Client: Which surface does this 92-residue minibinder cover on its target, the ArnR1-like winged helix-turn-helix domain-containing protein from Treponema?

The target: MTIADFVNEIMELFIKSASRPDDVLLVRDIFNKFSISQGSEKHLNFIKAVETLKSQGYISIEKRAAGLECLVLTTKGFESIKKVKRILCRSKIL

The starting binder: NALKKELKEILEAAASGGSDEEEVLERMRDFMSKVKKDEKLLNESQDIFIKEMKKTKSKEAKEFMLDVFAWGFASNGGEEKLRKFLIRLALQ

Folding the sequences together gives this model.
Amino acid sequence: MTIADFVNEIMELFIKSASRPDDVLLVRDIFNKFSISQGSEKHLNFIKAVETLKSQGYISIEKRAAGLECLVLTTKGFESIKKVKRILCRSKIL
Amino acid sequence: NALKKELKEILEAAASGGSDEEEVLERMRDFMSKVKKDEKLLNESQDIFIKEMKKTKSKEAKEFMLDVFAWGFASNGGEEKLRKFLIRLALQ
Repeated sequence: MTIADFVNEIMELFIKSASRPDDVLLVRDIFNKFSISQGSEKHLNFIKAVETLKSQGYISIEKRAAGLECLVLTTKGFESIKKVKRILCRSKIL
Repeated sequence: NALKKELKEILEAAASGGSDEEEVLERMRDFMSKVKKDEKLLNESQDIFIKEMKKTKSKEAKEFMLDVFAWGFASNGGEEKLRKFLIRLALQ
């Protein structure tokens, strides 16, 4: 999985979970889903994808109790997802 | 190169506002039917679309161009590929 693959898969996970602003994805769940080993090439590419999404303002990173890391959907990220859903719905009507 | 030229012509027709909208939609459906099974050609088509959309100044033309391109995927059973493309576009 490349950096671009992870960017796409992370946003697709938010779409599939019907996420709203401040909704989260648990990083450990993403590691399990894609079989990401600590220190692997997949792990590095995941980190770069998260930094890309964070730097562009689509997500933020939060640590919860017990040190659990979460990806948090921002308002900007949610508006991007909403636009994707709108276009998908419109194209089926055409 | 022939496919690249064909796609550019369809997108230019979509952007011009003078073309029959139904004809432009049918041309895009037919184009996508030719490239739908080749991931490399699909990726190249997406790159061409992004470039042509950046050249286009009219918001209305951009919206129709996107509708036409999205229809190409939808009319060829490509909903998952369309979703991935739309995510790519939204994160520009």

Consultant: It covers a mostly helical surface, where target M11, I15, L53, Y58, V84, I87, L88 and L94 offer hydrophobic contacts alongside polar N8 and charged E12, R90 and K92. The binder meets it with helix 4, including positions 66 to 74, and helix 5, including 79 to 91. All structures and binding changes here are computed predictions, not measurements.

Client: In the first candidate, binder E79 gives up a salt bridge with target K92, and binder L91, which rests on target M11, L53 and Y58, turns polar. Would E79K with L91N strengthen the binder's grip?

Consultant: No, the predicted grip weakens, with no reliable bound arrangement. Lysine may repel target K92, and asparagine may suit the hydrophobic patch poorly.

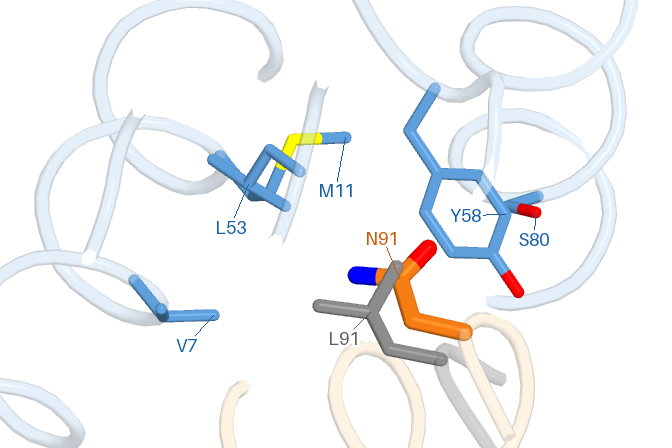
L91N laid onto the earlier pose near target M11, L53 and Y58, with the old side chain gray, the new one orange and target residues blue. Here and below, any dashes link polar atoms that lie close in one sampled model; the description keeps to bonds found in a majority of the models.

Client: Binder E79 pairs with target K92, while binder K84 touches target N8 and makes a backbone hydrogen bond with it. Is the E79M, K84E candidate worse at binding than the best design so far?

Consultant: Yes, it is predicted to be worse, and its placement is uncertain. Methionine cannot form the salt bridge, and the new glutamate might be repelled by target E9 and E12.

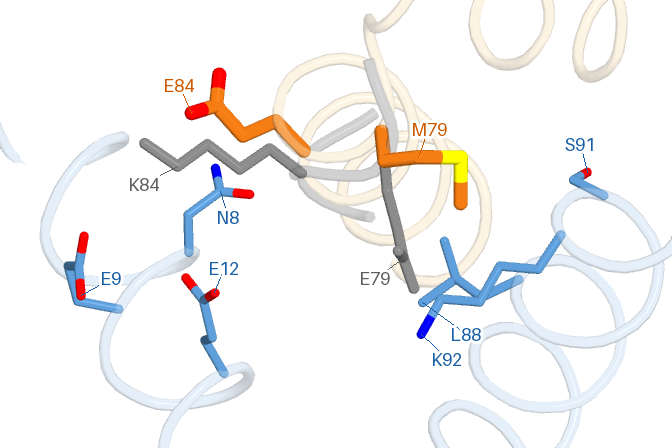
E79M and K84E near target N8, E9, E12 and K92.

Client: Binder L82 and R83 both lean on target L88, and R83 forms a salt bridge with target E12. Is the L82E, R83A candidate going to bind worse?

Consultant: Yes, worse in the prediction, with no dependable contacts to inspect. Adding a charge and shortening its neighbour probably strips nonpolar cover from target L88.

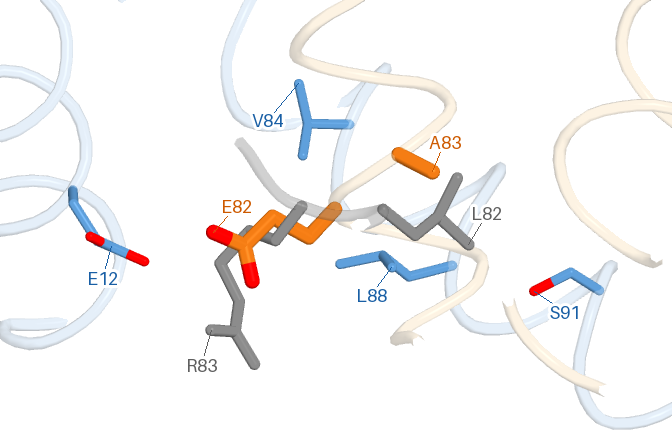
R83A and L82E laid onto the earlier pose beside target E12 and L88.

Client: Binder K84 meets target N8, and binder L86 nestles among target V84, I87 and L88. If the K84N, L86F candidate were made, would it lose grip?

Consultant: Yes, its grip is expected to loosen. No clear pose emerges, but the rigid phenyl ring may fit badly where leucine sits, and the shorter asparagine may lose contact.

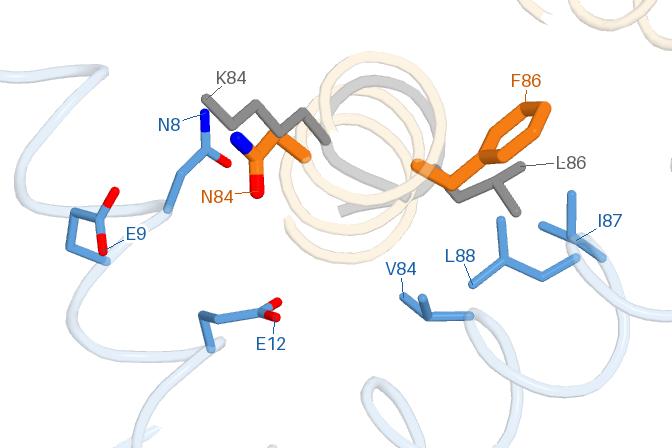
L86F and K84N with target N8, V84, I87 and L88.

Client: Binder L66 touches target I87, and binder R83 lies against target E12 and L88. Would L66F with R83P strengthen binding?

Consultant: No, modelled binding weakens and the binder's position is unresolved. Proline lacks the backbone hydrogen that a helix relies on, so it may distort helix 5, though phenylalanine could contribute too.

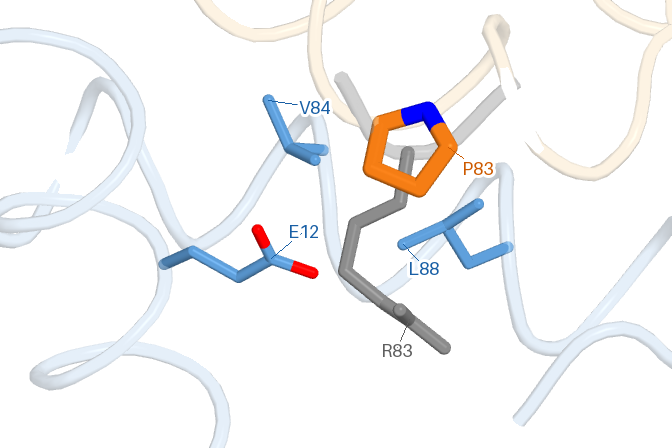
R83P beside target E12, V84 and L88.

Client: Binder A70 just grazes target I87 and S91, while the binder's own I87 contacts target N8, M11, E12, I15 and V84. Is the A70N, I87H candidate worse than the best design so far?

Consultant: Yes, it is computed to be worse, without a trustworthy pose. Both swaps add polarity, and histidine is probably a poor substitute for isoleucine against target M11 and I15.

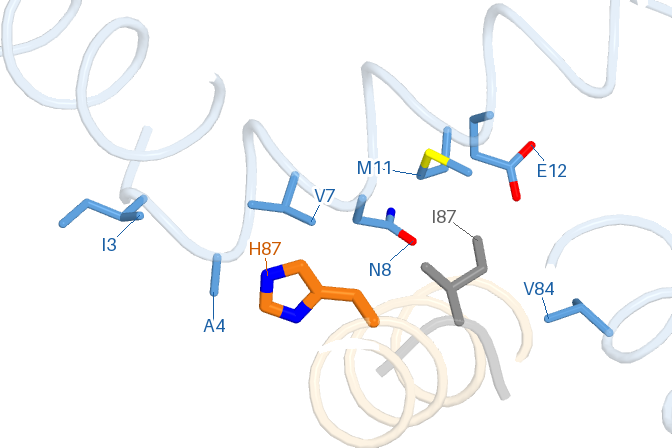
I87H among target N8, M11, E12 and V84.

Client: Binder I87 and L91 share target M11, and reach target I15 and Y58 respectively. Is the I87Y, L91Q candidate going to bind worse?

Consultant: Yes, predicted binding is worse, so the starting design remains the base. The geometry is uncertain, but tyrosine may crowd the site while glutamine takes away hydrophobic contact.

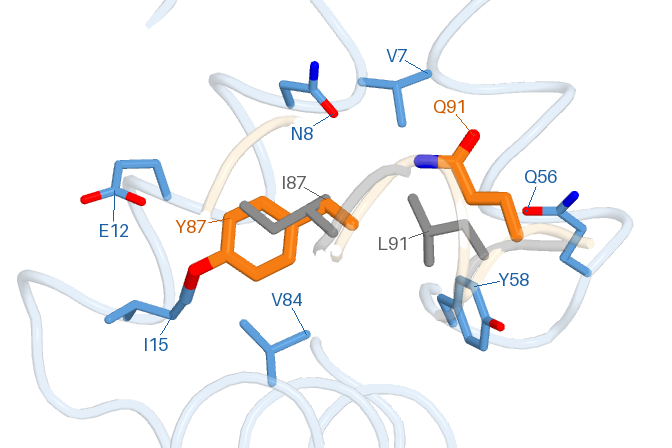
I87Y and L91Q near target N8, I15, Y58 and V84.

Client: Take binder L66 on target I87 again, and binder R83 on target E12 and L88. If the L66E, R83M candidate were made, would it lose grip?

Consultant: No, its predicted grip tightens, and both swaps carry forward. Binder E66 still touches target I87 and adds salt bridges to target K83 and R90. Binder M83 gives up the charge pair but lies against target E12 and I15, where a flexible, nonpolar chain plausibly fits well.

Either swap could supply the gain. It comes despite binder A74 leaving target S91, binder I87 leaving target V84, and binder E79 losing its bridge to target K92.

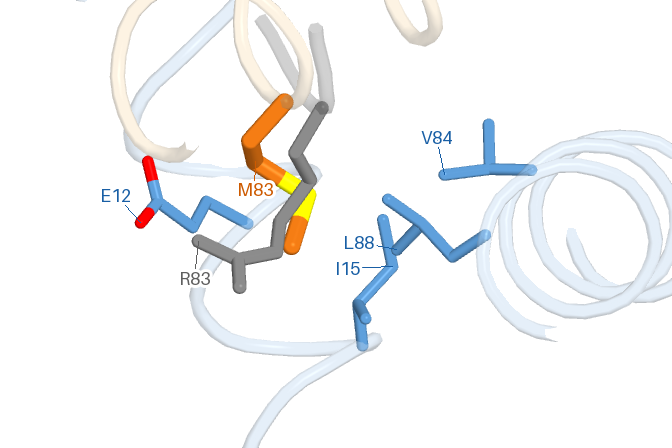
R83M with target E12, I15, V84 and L88.

Client: Binder E66 now bridges to target K83 and R90, and binder L91 touches target M11 and Y58, with a backbone hydrogen bond to the latter. Would E66S with L91A strengthen the grip?

Consultant: No, the expected grip is far weaker, with no credible pose. Alanine probably leaves the hydrophobic patch underfilled, while serine offers little reach toward the target.

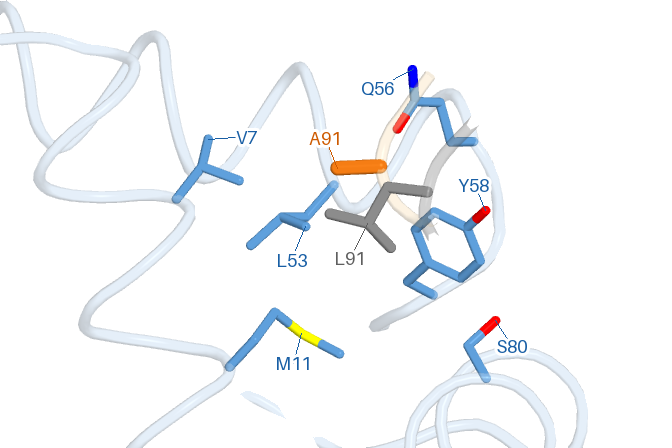
L91A facing target M11, L53 and Y58.

Client: Binder L82 covers target L88, and binder L86 covers target V84, I87 and L88. Is the L82S, L86R candidate worse at binding than the best design so far?

Consultant: Yes, far worse by prediction, and it cannot be placed reliably. Serine likely uncovers nonpolar surface, and arginine would bring a charge to a patch where burying one is costly.

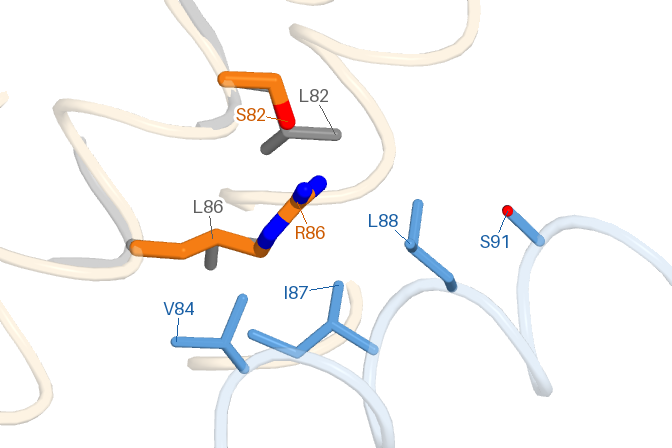
L86R and L82S beside target V84, I87 and L88.

Client: Binder M83 rests on target E12 and I15, and binder L86 on that same nonpolar patch. Is the M83K, L86H candidate going to bind worse?

Consultant: Yes, modelled binding is far worse, leaving the contacts unknown. Lysine could in principle pair with target E12, but making both positions more polar probably costs too much hydrophobic packing.

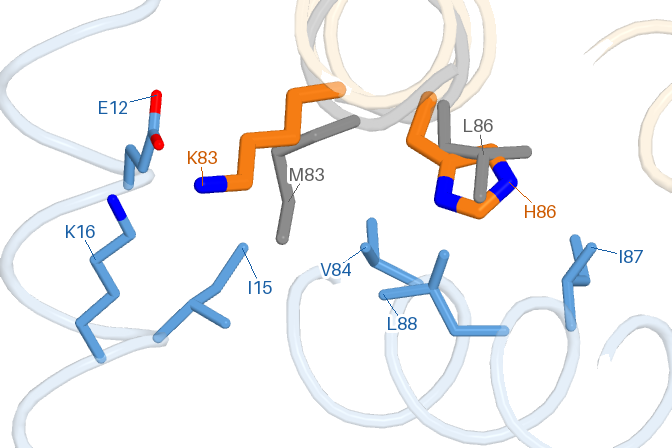
L86H and M83K laid onto the earlier pose near target E12, I15, V84, I87 and L88.

Client: Binder E63 only brushes target R90, while binder E66 pairs with target K83 and R90 and touches target I87. If the E63F, E66D candidate were made, would it lose grip?

Consultant: Yes, the computed grip loosens. Binder F63 settles against target R90, and binder I87 regains target V84. Binder D66 keeps target I87 but neither salt bridge. The added packing apparently cannot offset removing one glutamate and shortening the other.

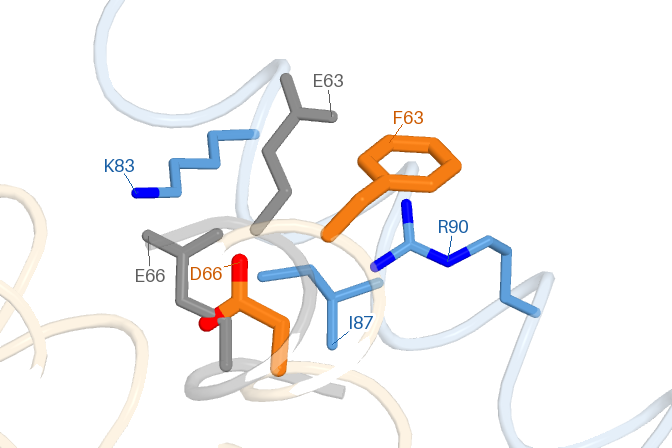
E66D and E63F with target K83, I87 and R90.

Client: Binder E66 has those two bridges, and binder I87 touches target N8, M11, E12 and I15. Would E66Q with I87V strengthen binding?

Consultant: No, it is predicted to weaken. Binder Q66 hardly reaches target I87, and binder V87 contacts target N8, M11 and V84 but misses E12 and I15. Elsewhere, binder A74 and M83 pick up target S91 and K16 respectively, and binder K84 bridges to target E9. Reduced contact at the swapped positions may outweigh those additions.

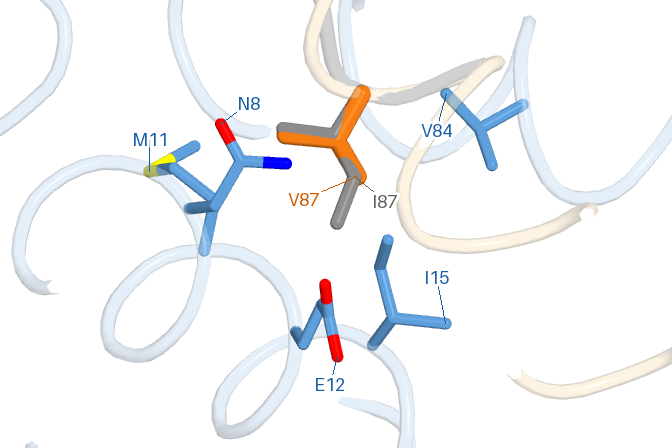
I87V among target N8, M11, E12, I15 and V84.

Client: Binder K84 now only skims target N8, and binder A90 sits against target S80. Is the K84R, A90K candidate worse than the best design so far?

Consultant: Yes, it is expected to bind worse, and no firm pose appears. Arginine preserves the charge, so one guess is that lysine lacks room where alanine fits.

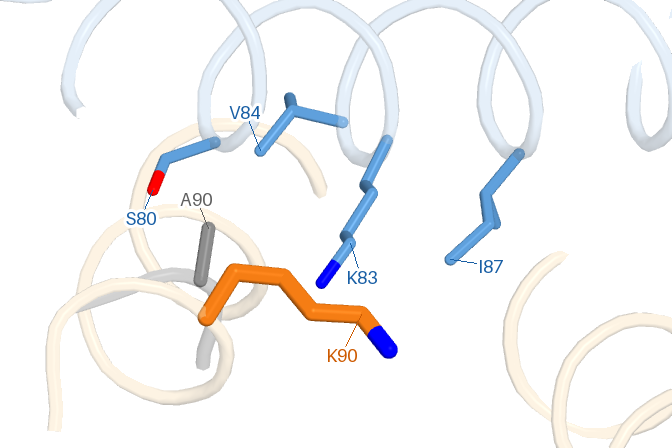
A90K near target S80, K83, V84 and I87.

Client: Binder L86 lies on target V84, I87 and L88, and binder L91 on target M11 and Y58. Is the L86W, L91W candidate going to bind worse?

Consultant: Yes, far worse in the prediction, with no convincing bound arrangement. Tryptophan is hydrophobic but much larger than leucine, which suggests that shape matters at one or both sites.

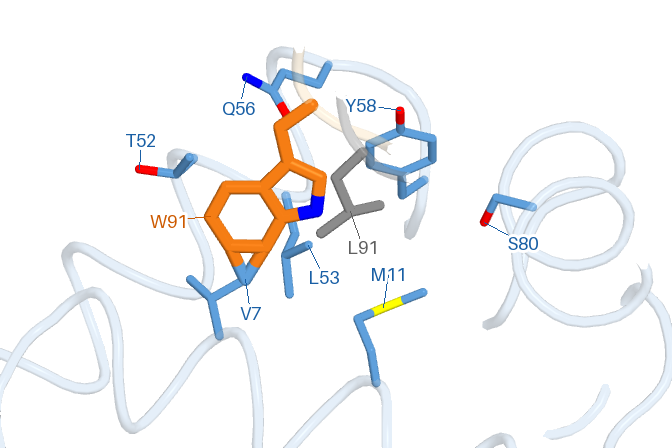
L91W beside target M11, L53, Q56 and Y58.

Client: On helix 4, binder D67 forms a salt bridge with target R90, and binder W71 leans on target L94. If the D67V, W71H candidate were made, would it lose grip?

Consultant: No, the modelled grip tightens, and both swaps stay. Binder V67 rests against target R90, and binder H71 hydrogen-bonds to the backbone of target S91, although binder E66 loses its bridge to target R90. Valine may suit the hydrocarbon stretch of arginine, and histidine may help fix the helix in place, but their effects cannot be separated.

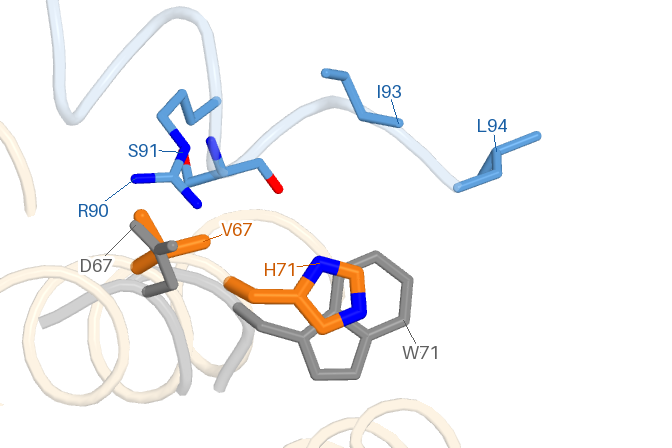
D67V and W71H with target R90, S91 and L94.

Client: Binder A74 scarcely meets target S91, and binder E80 has no lasting target contact. Would A74I with E80K strengthen the grip?

Consultant: Yes, predicted binding strengthens, and both are kept. Binder I74 reaches target S91 and K92, binder V67 adds target S91, and binder E79 recovers its bridge to target K92. Isoleucine plausibly fills a gap. Binder K80 has no regular partner, but might ease repulsion, since E80 lies near target E12 in the starting design.

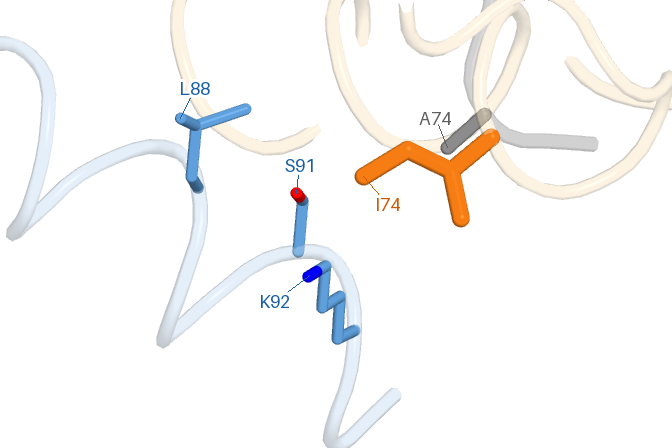
A74I near target L88, S91 and K92.

Client: Neither binder D47 in helix 3 nor binder A61 in helix 4 consistently touches the target. Is the D47A, A61V candidate worse at binding than the best design so far?

Consultant: No, it is computed to be better, so both carry forward. Neither new residue holds a target contact. Binder E63 gains a salt bridge to target R86 and packing against target R86 and I87, while binder V67 loses a contact with target L94. Any effect seems indirect, and the contacts don't explain how it arises.

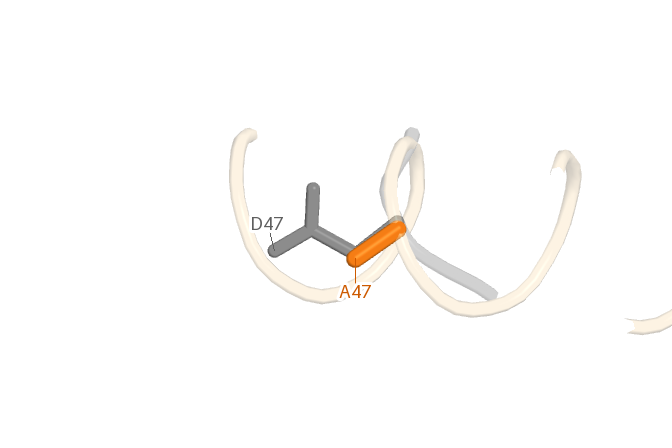
D47A, with no target residue close enough to be drawn.

Client: Binder E66 pairs with target K83 and touches target I87, while binder F73 in helix 4 has no stable target contact. Is the E66K, F73M candidate going to bind worse?

Consultant: No, it is predicted to bind better, and both swaps are retained. Binder K66 keeps target I87 without the salt bridge, and binder M73 makes no sustained contact. Binder H71 gains packing against target S91 as binder I74 loses it. A long chain reaching target I87 may matter more at position 66 than negative charge, but the contacts leave the gain unexplained.

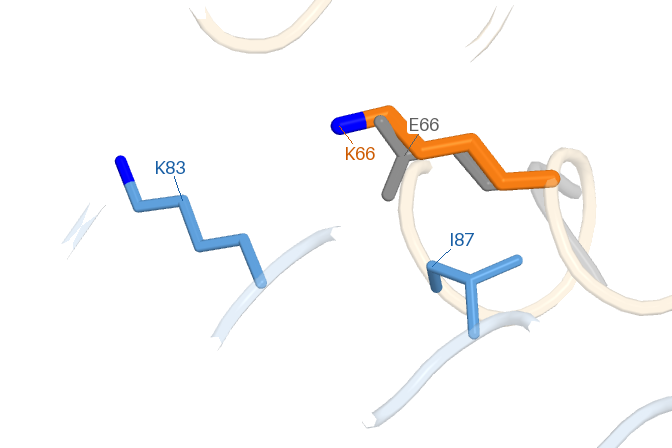
E66K beside target K83 and I87.

Client: Which design comes out best overall?

Consultant: That last candidate, which is predicted to bind far better than the start and has a confidently modelled interface. It carries D47A, A61V, L66K, D67V, W71H, F73M, A74I, E80K and R83M.

Its sequence: NALKKELKEILEAAASGGSDEEEVLERMRDFMSKVKKDEKLLNESQAIFIKEMKKTKSKEVKEFMKVVFAHGMISNGGEKKLMKFLIRLALQ

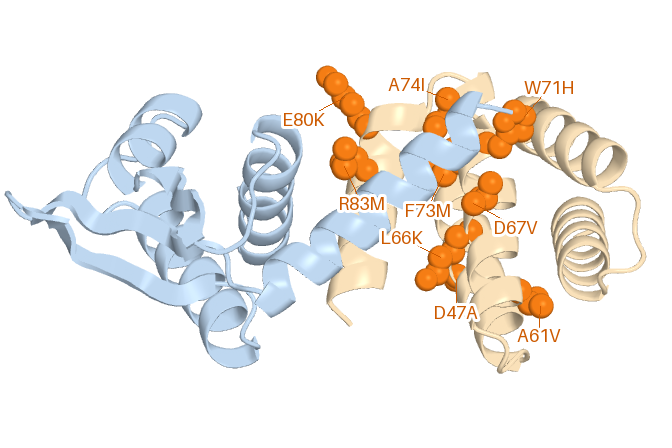
The whole final complex, with the target pale blue, the binder pale orange and side chains that differ from the start as orange spheres.

Client: So what does this target want from a binder?

Consultant: Every swap comes paired, so single-position preferences are inferences. On binder helix 5, the predictions favor medium-sized nonpolar side chains: L82 and L86 over the patch formed by target V84, I87 and L88, M83 and I87 around target I15, and L91 against target M11 and Y58. They also favor keeping small binder A90 beside target S80, and binder K84 by target N8.

On binder helix 4, they favor mixed chemistry: acidic E63 pairing with target R86 and R90, a long chain at 66 on target I87, nonpolar V67 and I74 against target R90 and K92 respectively, and H71 bonding to the backbone of target S91.

They disfavor proline within helix 5, and polar, much smaller or bulky aromatic replacements for its contacting leucines and isoleucine. Several salt bridges appear dispensable, whereas every candidate predicted to improve keeps binder L82, L86, I87 and L91.